Researcher: The target is a HicB family antitoxin from a type II toxin-antitoxin system of Chloroflexota: MDMFVFTGLLWKEDDEYSALCPELDVASQGKTLAEARENLLEAASIHIEGSFEDGLPYARPVPSSEDPRNVFPSEALKIFKFKVNVAVKVYA

The starting nanobody, numbered sequentially along its chain, is: EVQLVESGGGLVQTGDSLRLSCAASGSSVRIVHAAWFRQAPGKQRELVARVARGYPAEYADFAKVRFTISRDTAKQTVYLQMSSLRPEDTAVYYCAVFANLRLYWGQGTQVTVSS

Co-folded model of the target and the binder:
């Protein structure tokens, strides 16, 4: 059982919240911070599992020049770490 | 895709005012956060001002009194109102916009302040 650590970025948009995992280029939305965060974890898990099933690399990072962390004030862009638990299967 | 067009730069004299504009276009563009940076010859690019939707604007020390960042959500346009300009404000000014899950940069607009 492998644990992967990723970054989640959260911000508010009008009456909802948006999230982005820059290492995986996956995004989510929710009516609350908690919902957006939970949806991001699910999207990340689905993306990683799908990448493994298809024999494709799961990492597809947002280019550093396009990363929102370069310009946002800390209060407007919440940053958190999360882990994805992935079962690794070996095939021959 | 988001495209940014900067305008409003030029040659002015000490004490003058300028308003820089950064217009964002593209399908379903919604500016979430915006910033202005500047870069003088031989110097590193530095923050001038930034604003996030729903939060107070932040300014570099040199800009706190003389410059104002604002935006027009109907036009998806970001502004930098600069007043009491000084020769040390001479630089290329760049707009940076977070929209559509990506950070975009404008091409830059030259501001030159003569003595």
């Amino acid at each position: 059982m492998d644990m992967f650590v990723f970054t989640g970025l959260l911000w508010k948009e009008d009456d909802e919240y948006s999230a982005l995992c820059p290492e995986l280029d996956v995004a989510s939305q929710g009516k609350t911070l908690a919902e957006a965060r939970e949806n991001l974890l699910e999207a990340a898990s689905i993306h990683i599992e799908g990448s493994f099933e298809d024999g494709l690399p799961y990492a597809r990072p947002v280019p550093s020049s396009e990363d929102p962390r370069n310009v946002f004030p800390s209060e407007a862009l919440k940053i958190f770490k999360f882990k994805v638990n992935v079962a690794v299967k070996v095939y021959a | 895709e988001v495209q940014l067009v900067e305008s409003g730069g030029g040659l002015v004299q000490t004490g003058d005012s300028l308003r820089l504009s950064c217009a964002a276009s593209g399908s379903s563009v919604r500016i979430v956060h915006a910033a202005w940076f500047r870069q003088a010859p031989g110097k590193q690019r530095e923050l001038v001002a930034r604003v996030a939707r729903g939060y107070p604007a932040e300014y570099a020390d040199f800009a706190k009194v003389r410059f104002t960042i604002s935006r027009d959500t109907a036009k998806q346009t970001v502004y930098l109102q600069m007043s009491s300009l000084r020769p040390e404000d001479t630089a290329v000014y760049y707009c940076a916009v977070f929209a559509n899950l990506r950070l975009y940069w404008g091409q830059g607009t030259q501001v030159t302040v003569s003595s």

Modeller: Every structure and outcome here is a computer prediction, with nothing measured in a lab.

Researcher: The first round is L to E at position 103, in CDR3. The leucine rests against target E66, D67 and V71, and its backbone hydrogen-bonds to that of E66. What happens?

Modeller: The modelled interface deteriorates sharply, so the starting design remains the reference. No reliable pose emerges, probably because glutamate brings negative charge up against two acidic target residues.

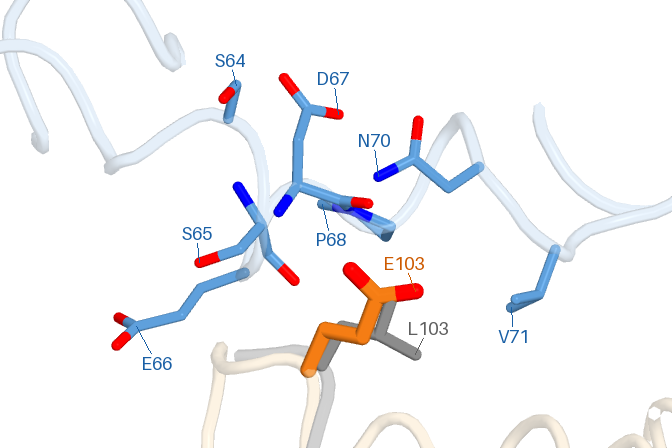
L to E at position 103, overlaid on the reference pose, with the old side chain gray, the new one orange and target residues, including E66, D67 and V71, blue. In every panel, a dashed line is a polar contact in that particular model; the description keeps to bonds found in a majority of the models.

Researcher: What about L to A at position 103, with the same neighbors?

Modeller: It underperforms in silico. Alanine keeps the backbone bond and touches target E66 and V71, but loses D67, while binder Y55 loses its hydrogen bond to target E75. A methyl group may fill the site too sparsely.

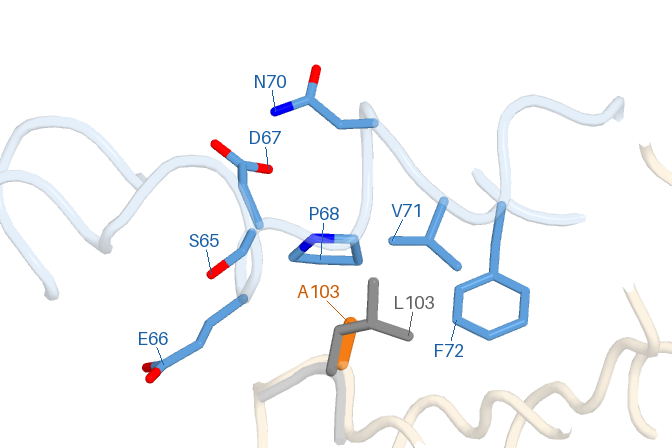
L to A at position 103, beside target E66, D67 and V71.

Researcher: Next come H to N at position 33 and R to T at position 53. In CDR1, H33 contacts target F72 and A76; in CDR2, R53 forms a salt bridge with target D14.

Modeller: The pair is computed to be strongly unfavorable. The nanobody has no dependable placement. Losing the ring against target F72 could matter, but the two effects cannot be separated.

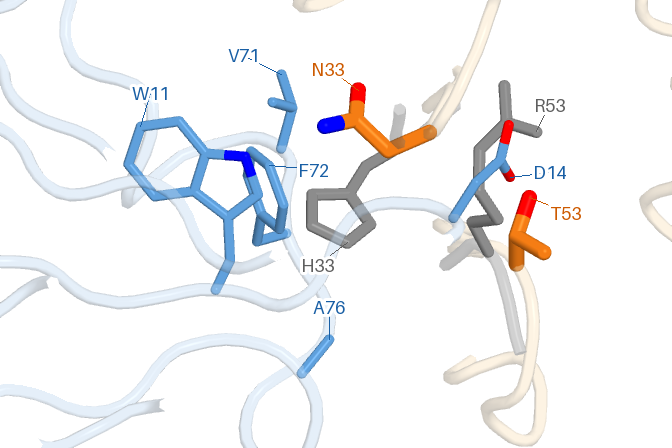
H to N at position 33 and R to T at position 53, with target D14, F72 and A76.

Researcher: And R to S at position 53 alone, giving up that bridge to target D14?

Modeller: The modelled interface is essentially unchanged, and the reference stays. Serine only grazes target K12, while binder R30 gains a salt bridge to target E13. The original bridge seems dispensable, or compensated.

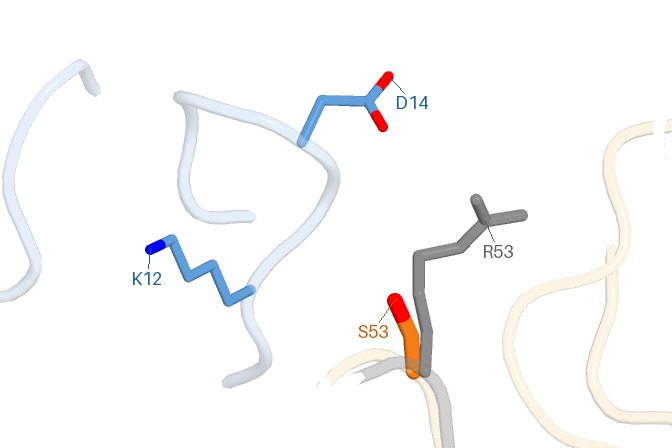
R to S at position 53, near target K12 and D14.

Researcher: How does L to F at position 103 fare, where leucine meets target E66, D67 and V71?

Modeller: It underperforms badly in silico, with no convincing pose. Phenylalanine is also hydrophobic, so size or shape is the likely problem: the ring may not fit where the two backbones come together.

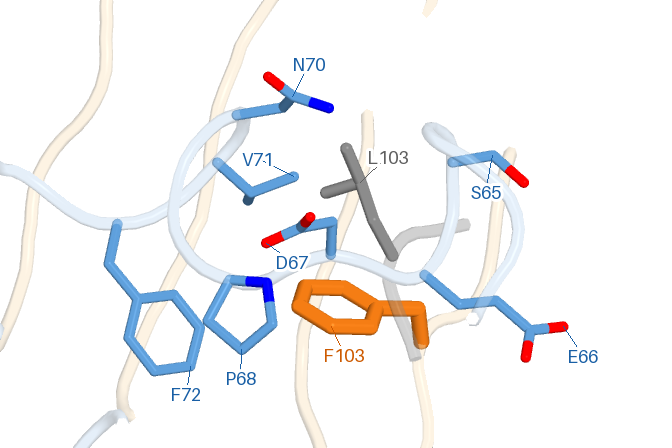
L to F at position 103, with target E66, P68 and V71.

Researcher: Also in CDR3, A96 touches target V71. What does A to L at position 96 do?

Modeller: The modelled interface deteriorates greatly. No trustworthy complex is predicted, which suggests that there is little spare room against target V71.

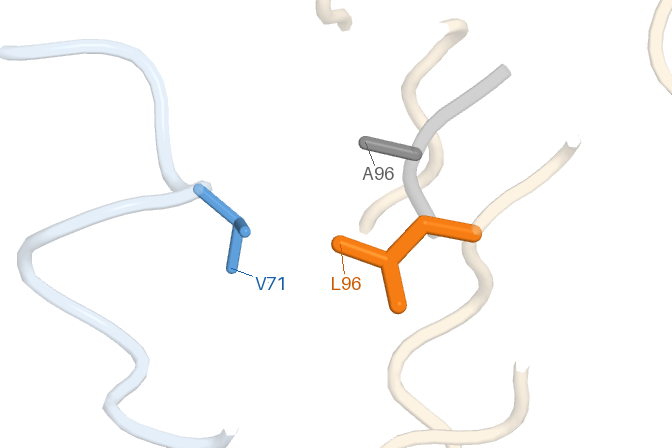
A to L at position 96, next to target V71.

Researcher: This round combines H to F at position 33, F to L at position 98, L to F at position 101 and L to V at position 103. Beforehand, H33 meets target F72 and A76; F98 meets target W11, P68 and F72; L101 meets target W11 and A27; and L103 meets target E66, D67 and V71.

Modeller: The combination outperforms in silico and becomes the reference. F33 adds target W11 and L77, and F101 adds target S18 and Q29. L98 lies against target W11 and F72, and V103 against target E66, P68 and F72. Binder Y55 loses its hydrogen bond and R102 some packing. Shifting bulk from 98 and 103 toward 33 and 101 may fit this largely nonpolar surface better, though no single substitution can take the credit.

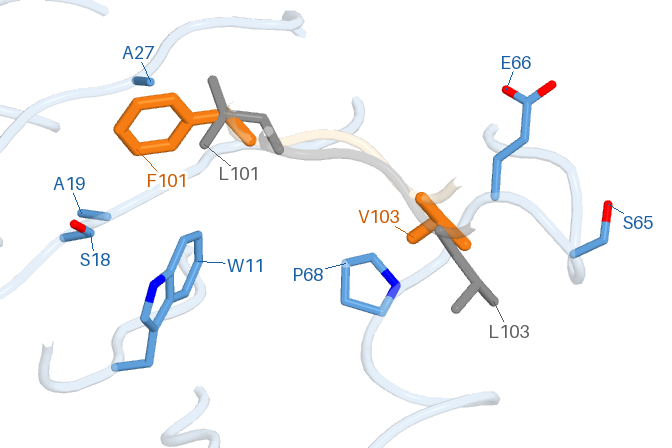
L to V at position 103 and L to F at position 101, with target W11, S18, A27, E66 and P68.

Researcher: The new L98 sits on target W11 and F72. What about L to I at position 98?

Modeller: That is computed to be highly unfavorable. Isoleucine still touches both rings and adds target P68, while binder R50 trades contact with target F72 for a hydrogen bond to the P73 backbone. These contacts do not explain so large a drop.

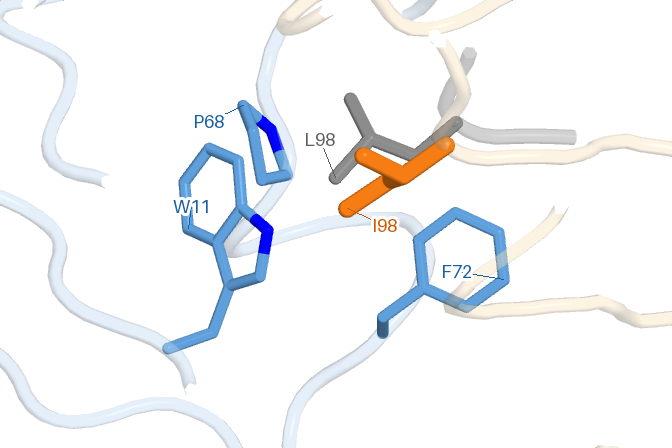
L to I at position 98, among target W11, P68 and F72.

Researcher: Next is N to H at position 100, a CDR3 residue with no lasting target contact.

Modeller: The modelled interface improves, and this design is the new reference. Histidine makes no steady contact either. However, binder L98 gains target P68, and R102 gains packing and a salt bridge with target E66, while F33 loses target W11 and L77. The benefit may be indirect, through the shape of the loop.

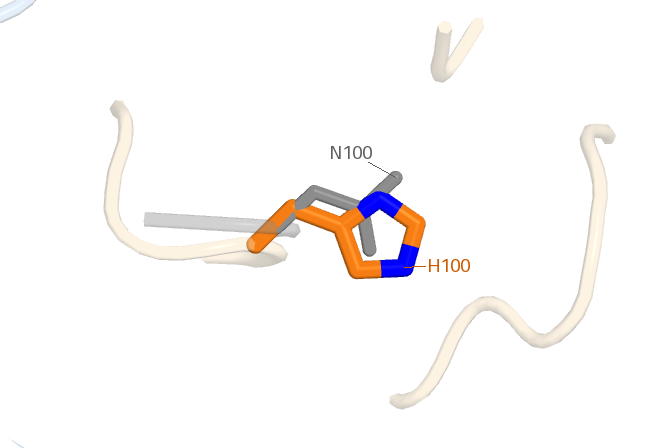
N to H at position 100, with no target residue close enough to draw.

Researcher: What of R to F at position 53, replacing the arginine paired with target D14?

Modeller: It is computed to be about neutral and is not kept. Phenylalanine finds no stable partner, though binder F33 regains target W11 and L77. As with serine, the salt bridge appears to matter little.

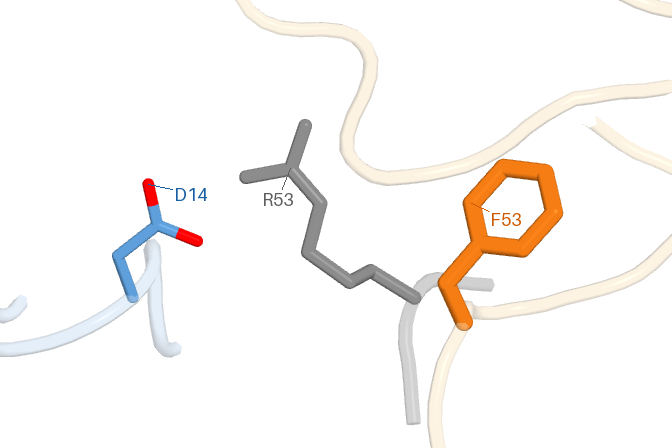
R to F at position 53, near target D14.

Researcher: Now take F to Y at position 33, Y to H at position 55, V to A at position 97 and L to E at position 98. F33 contacts target F72 and A76, Y55 contacts target E75 and A76, V97 brushes target F72, and L98 sits among target W11, P68 and F72.

Modeller: Together they underperform severely in silico, leaving no credible pose. Burying glutamate among nonpolar rings is a plausible cause, although the other substitutions may contribute.

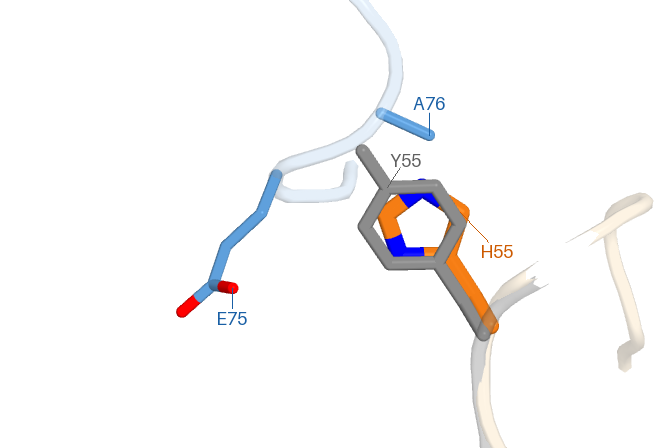
Y to H at position 55, overlaid on the reference pose beside target E75 and A76.

Researcher: What if L to F at position 98 restores the starting residue against target W11, P68 and F72?

Modeller: The modelled interface deteriorates. Phenylalanine keeps those partners, but binder F101 loses target S18 and Q29. The larger side chain may nudge the rest of CDR3 out of place.

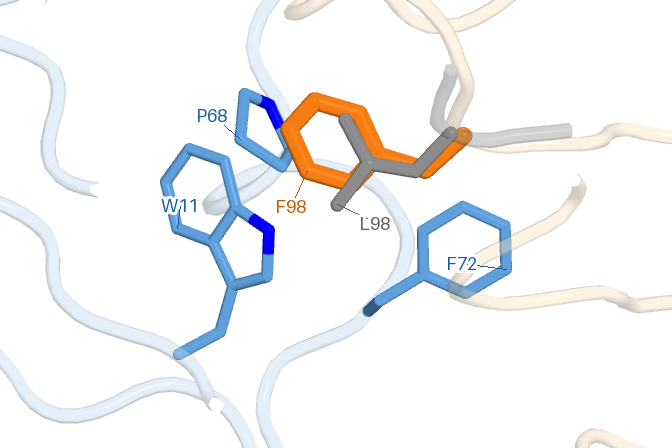
L to F at position 98, with target W11, P68 and F72.

Researcher: Another round has Y to A at position 55, E to G at position 58, F to L at position 101 and V to L at position 103. Y55 lies on target E75 and A76, and E58 skims target P73. F101 covers target W11, S18, A27 and Q29, while V103 bonds to the target E66 backbone and touches P68, V71 and F72.

Modeller: This set is computed to be very unfavorable, and the pose becomes uncertain. Removing two aromatic side chains may cost too much packing, but no substitution is isolated.

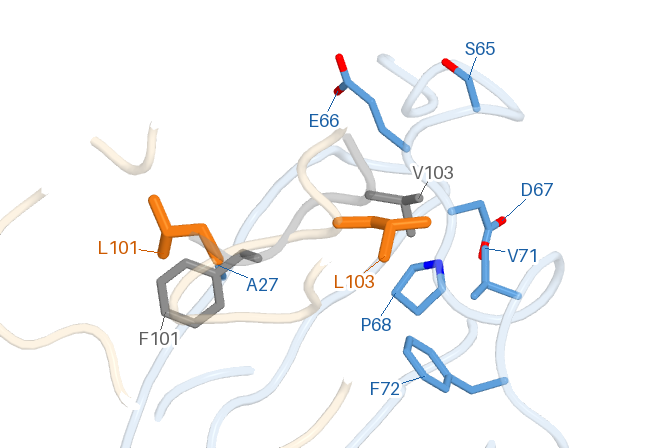
F to L at position 101 and V to L at position 103, with target A27, E66 and V71.

Researcher: From those same CDR3 contacts, what follows F to I at position 101 with V to Y at position 103?

Modeller: The modelled interface deteriorates steeply, and no clear arrangement is predicted. Tyrosine may crowd position 103, as phenylalanine seems to, and losing the ring at 101 could add to the cost.

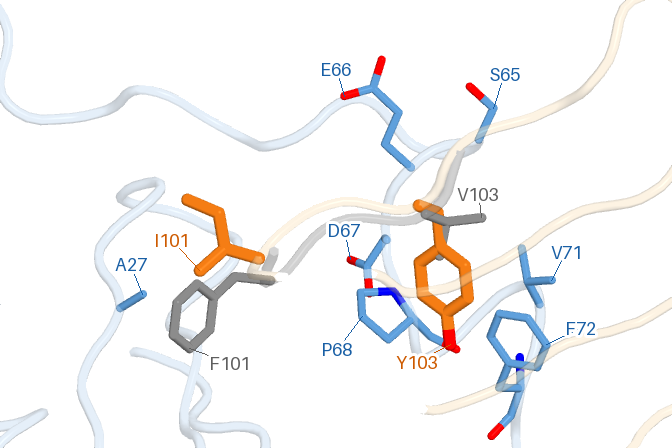
F to I at position 101 and V to Y at position 103, overlaid on the reference pose near target A27, E66 and F72.

Researcher: Consider R to P at position 50, Y to W at position 55, F to L at position 101 and V to I at position 103. In CDR2, R50 hydrogen-bonds to the target V71 backbone and touches F72 and P73. The others start with the contacts just described.

Modeller: The variant underperforms by a wide margin in silico, without a settled pose. Proline cannot supply arginine's hydrogen bond and may distort the strand, though any of the four could contribute.

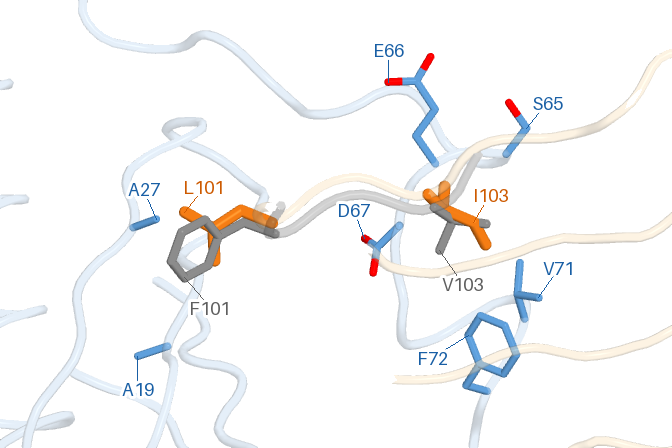
V to I at position 103 and F to L at position 101, overlaid on the reference pose near target A27, E66 and V71.

Researcher: How about V to W at position 32 with Y to H at position 55? V32, in CDR1, touches target E13, and Y55 touches target E75 and A76.

Modeller: The pair is computed to be favorable and becomes the reference. W32 keeps target E13 and hydrogen-bonds to D14. H55 keeps tyrosine's partners and bonds to the target E75 backbone. Binder V29 now reaches target E13 and D14, and the R30 backbone bonds to D14. In exchange, binder R30 and R53 lose their salt bridges to D14, and F33 loses target A76. A closer fit to the acidic loop may explain the gain, but either substitution could be responsible.

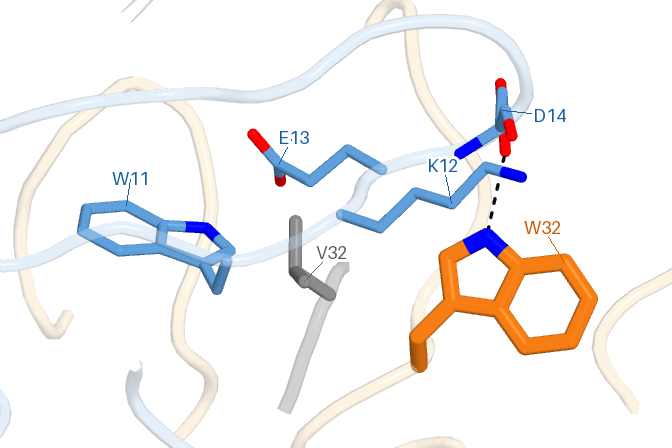
V to W at position 32, beside target E13 and D14.

Researcher: Next are F to I at position 33, A to D at position 35, R to K at position 53 and L to I at position 98. F33, A35 and L98 all touch target F72, with F33 and L98 also on target W11. R53 lies against the like-charged target K12 and bonds to the D14 backbone.

Modeller: The modelled interface deteriorates drastically, with no reliable placement. Isoleucine at 98 is already costly alone, and aspartate beside target F72 probably puts charge in a nonpolar patch.

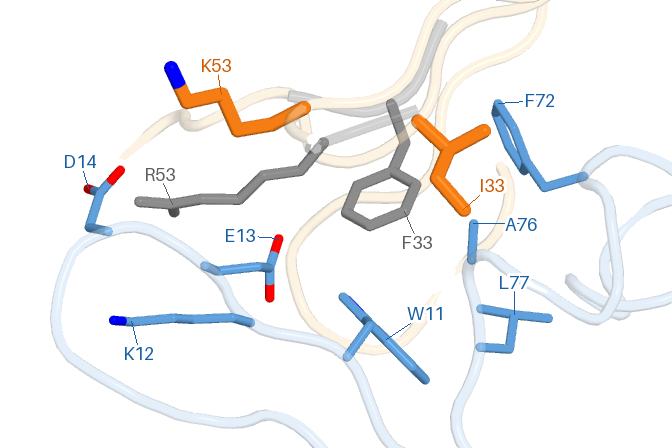
R to K at position 53 and F to I at position 33, overlaid on the reference pose with target W11, K12, D14 and F72.

Researcher: What does L to F at position 98 do in this reference, where leucine still meets target W11, P68 and F72?

Modeller: It underperforms heavily in silico. Those contacts persist, and binder F33 and F101 gain target A76 and W11, respectively. But binder V29 leaves target E13 and D14, and R30 swaps its backbone bond to D14 for a salt bridge. Extra bulk at 98 may again disturb the fit elsewhere.

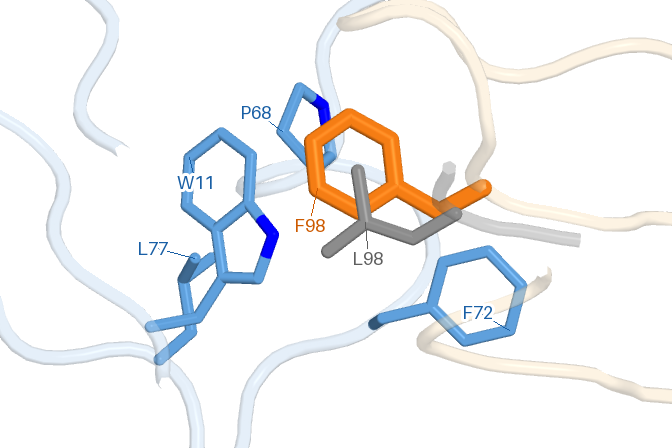
L to F at position 98, with target W11, P68, F72 and L77.

Researcher: And A to Q at position 34 with V to D at position 103? A34 scarcely reaches target F72, while V103 has its backbone bond to target E66 and contacts P68 and V71.

Modeller: The two are computed to be strongly unfavorable, and no dependable pose results. Aspartate probably suits this acidic stretch as poorly as glutamate does, though the glutamine may also hurt.

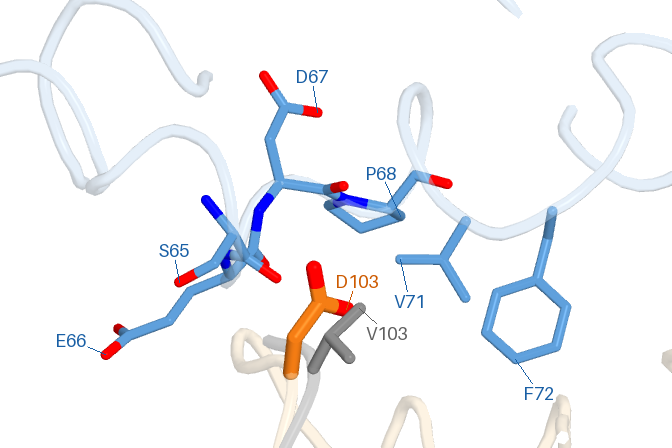
V to D at position 103, overlaid on the reference pose beside target E66, D67 and V71.

Researcher: Which design comes out best overall?

Modeller: The one carrying W32, F33, H55, L98, H100, F101 and V103. It far outperforms the starting nanobody in silico, with a confidently predicted interface: EVQLVESGGGLVQTGDSLRLSCAASGSSVRIWFAAWFRQAPGKQRELVARVARGHPAEYADFAKVRFTISRDTAKQTVYLQMSSLRPEDTAVYYCAVLAHFRVYWGQGTQVTVSS

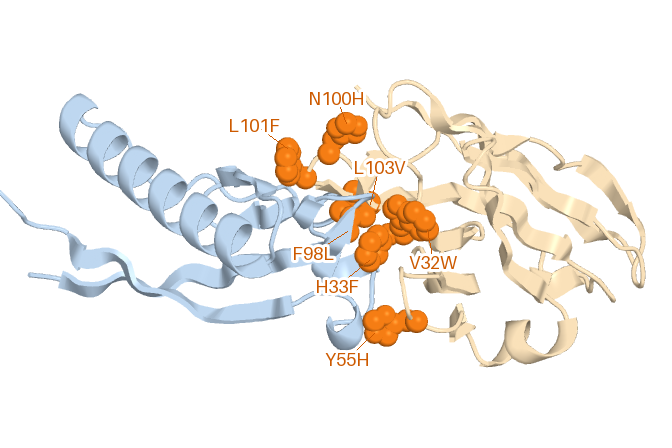
The whole final complex, with the target pale blue, the binder pale orange and side chains that differ from the start as orange spheres.

Researcher: So what does this target want from a binder?

Modeller: The predictions favor closely sized nonpolar side chains over target W11, P68, V71 and F72, supplied by binder F33, A35, F37, L98 and V103. Leucine is preferred to isoleucine or phenylalanine at 98, and 103 suits a medium aliphatic residue whose backbone can pair with target E66. Binder F101 extends the contact to target S18, A27 and Q29, although its benefit is seen only in combination.

Around that patch, the predictions favor polar contacts: binder R30 and W32 with target D14, R102 with target D25 and E66, and R50, H55 and W105 with the target backbone at V71, E75 and S65, respectively. Histidine at 100 seems to help indirectly, and 53 tolerates quite different side chains. The things to avoid are acidic or aromatic residues at 103, extra bulk at 96 or 98 and, less certainly, charge facing target F72.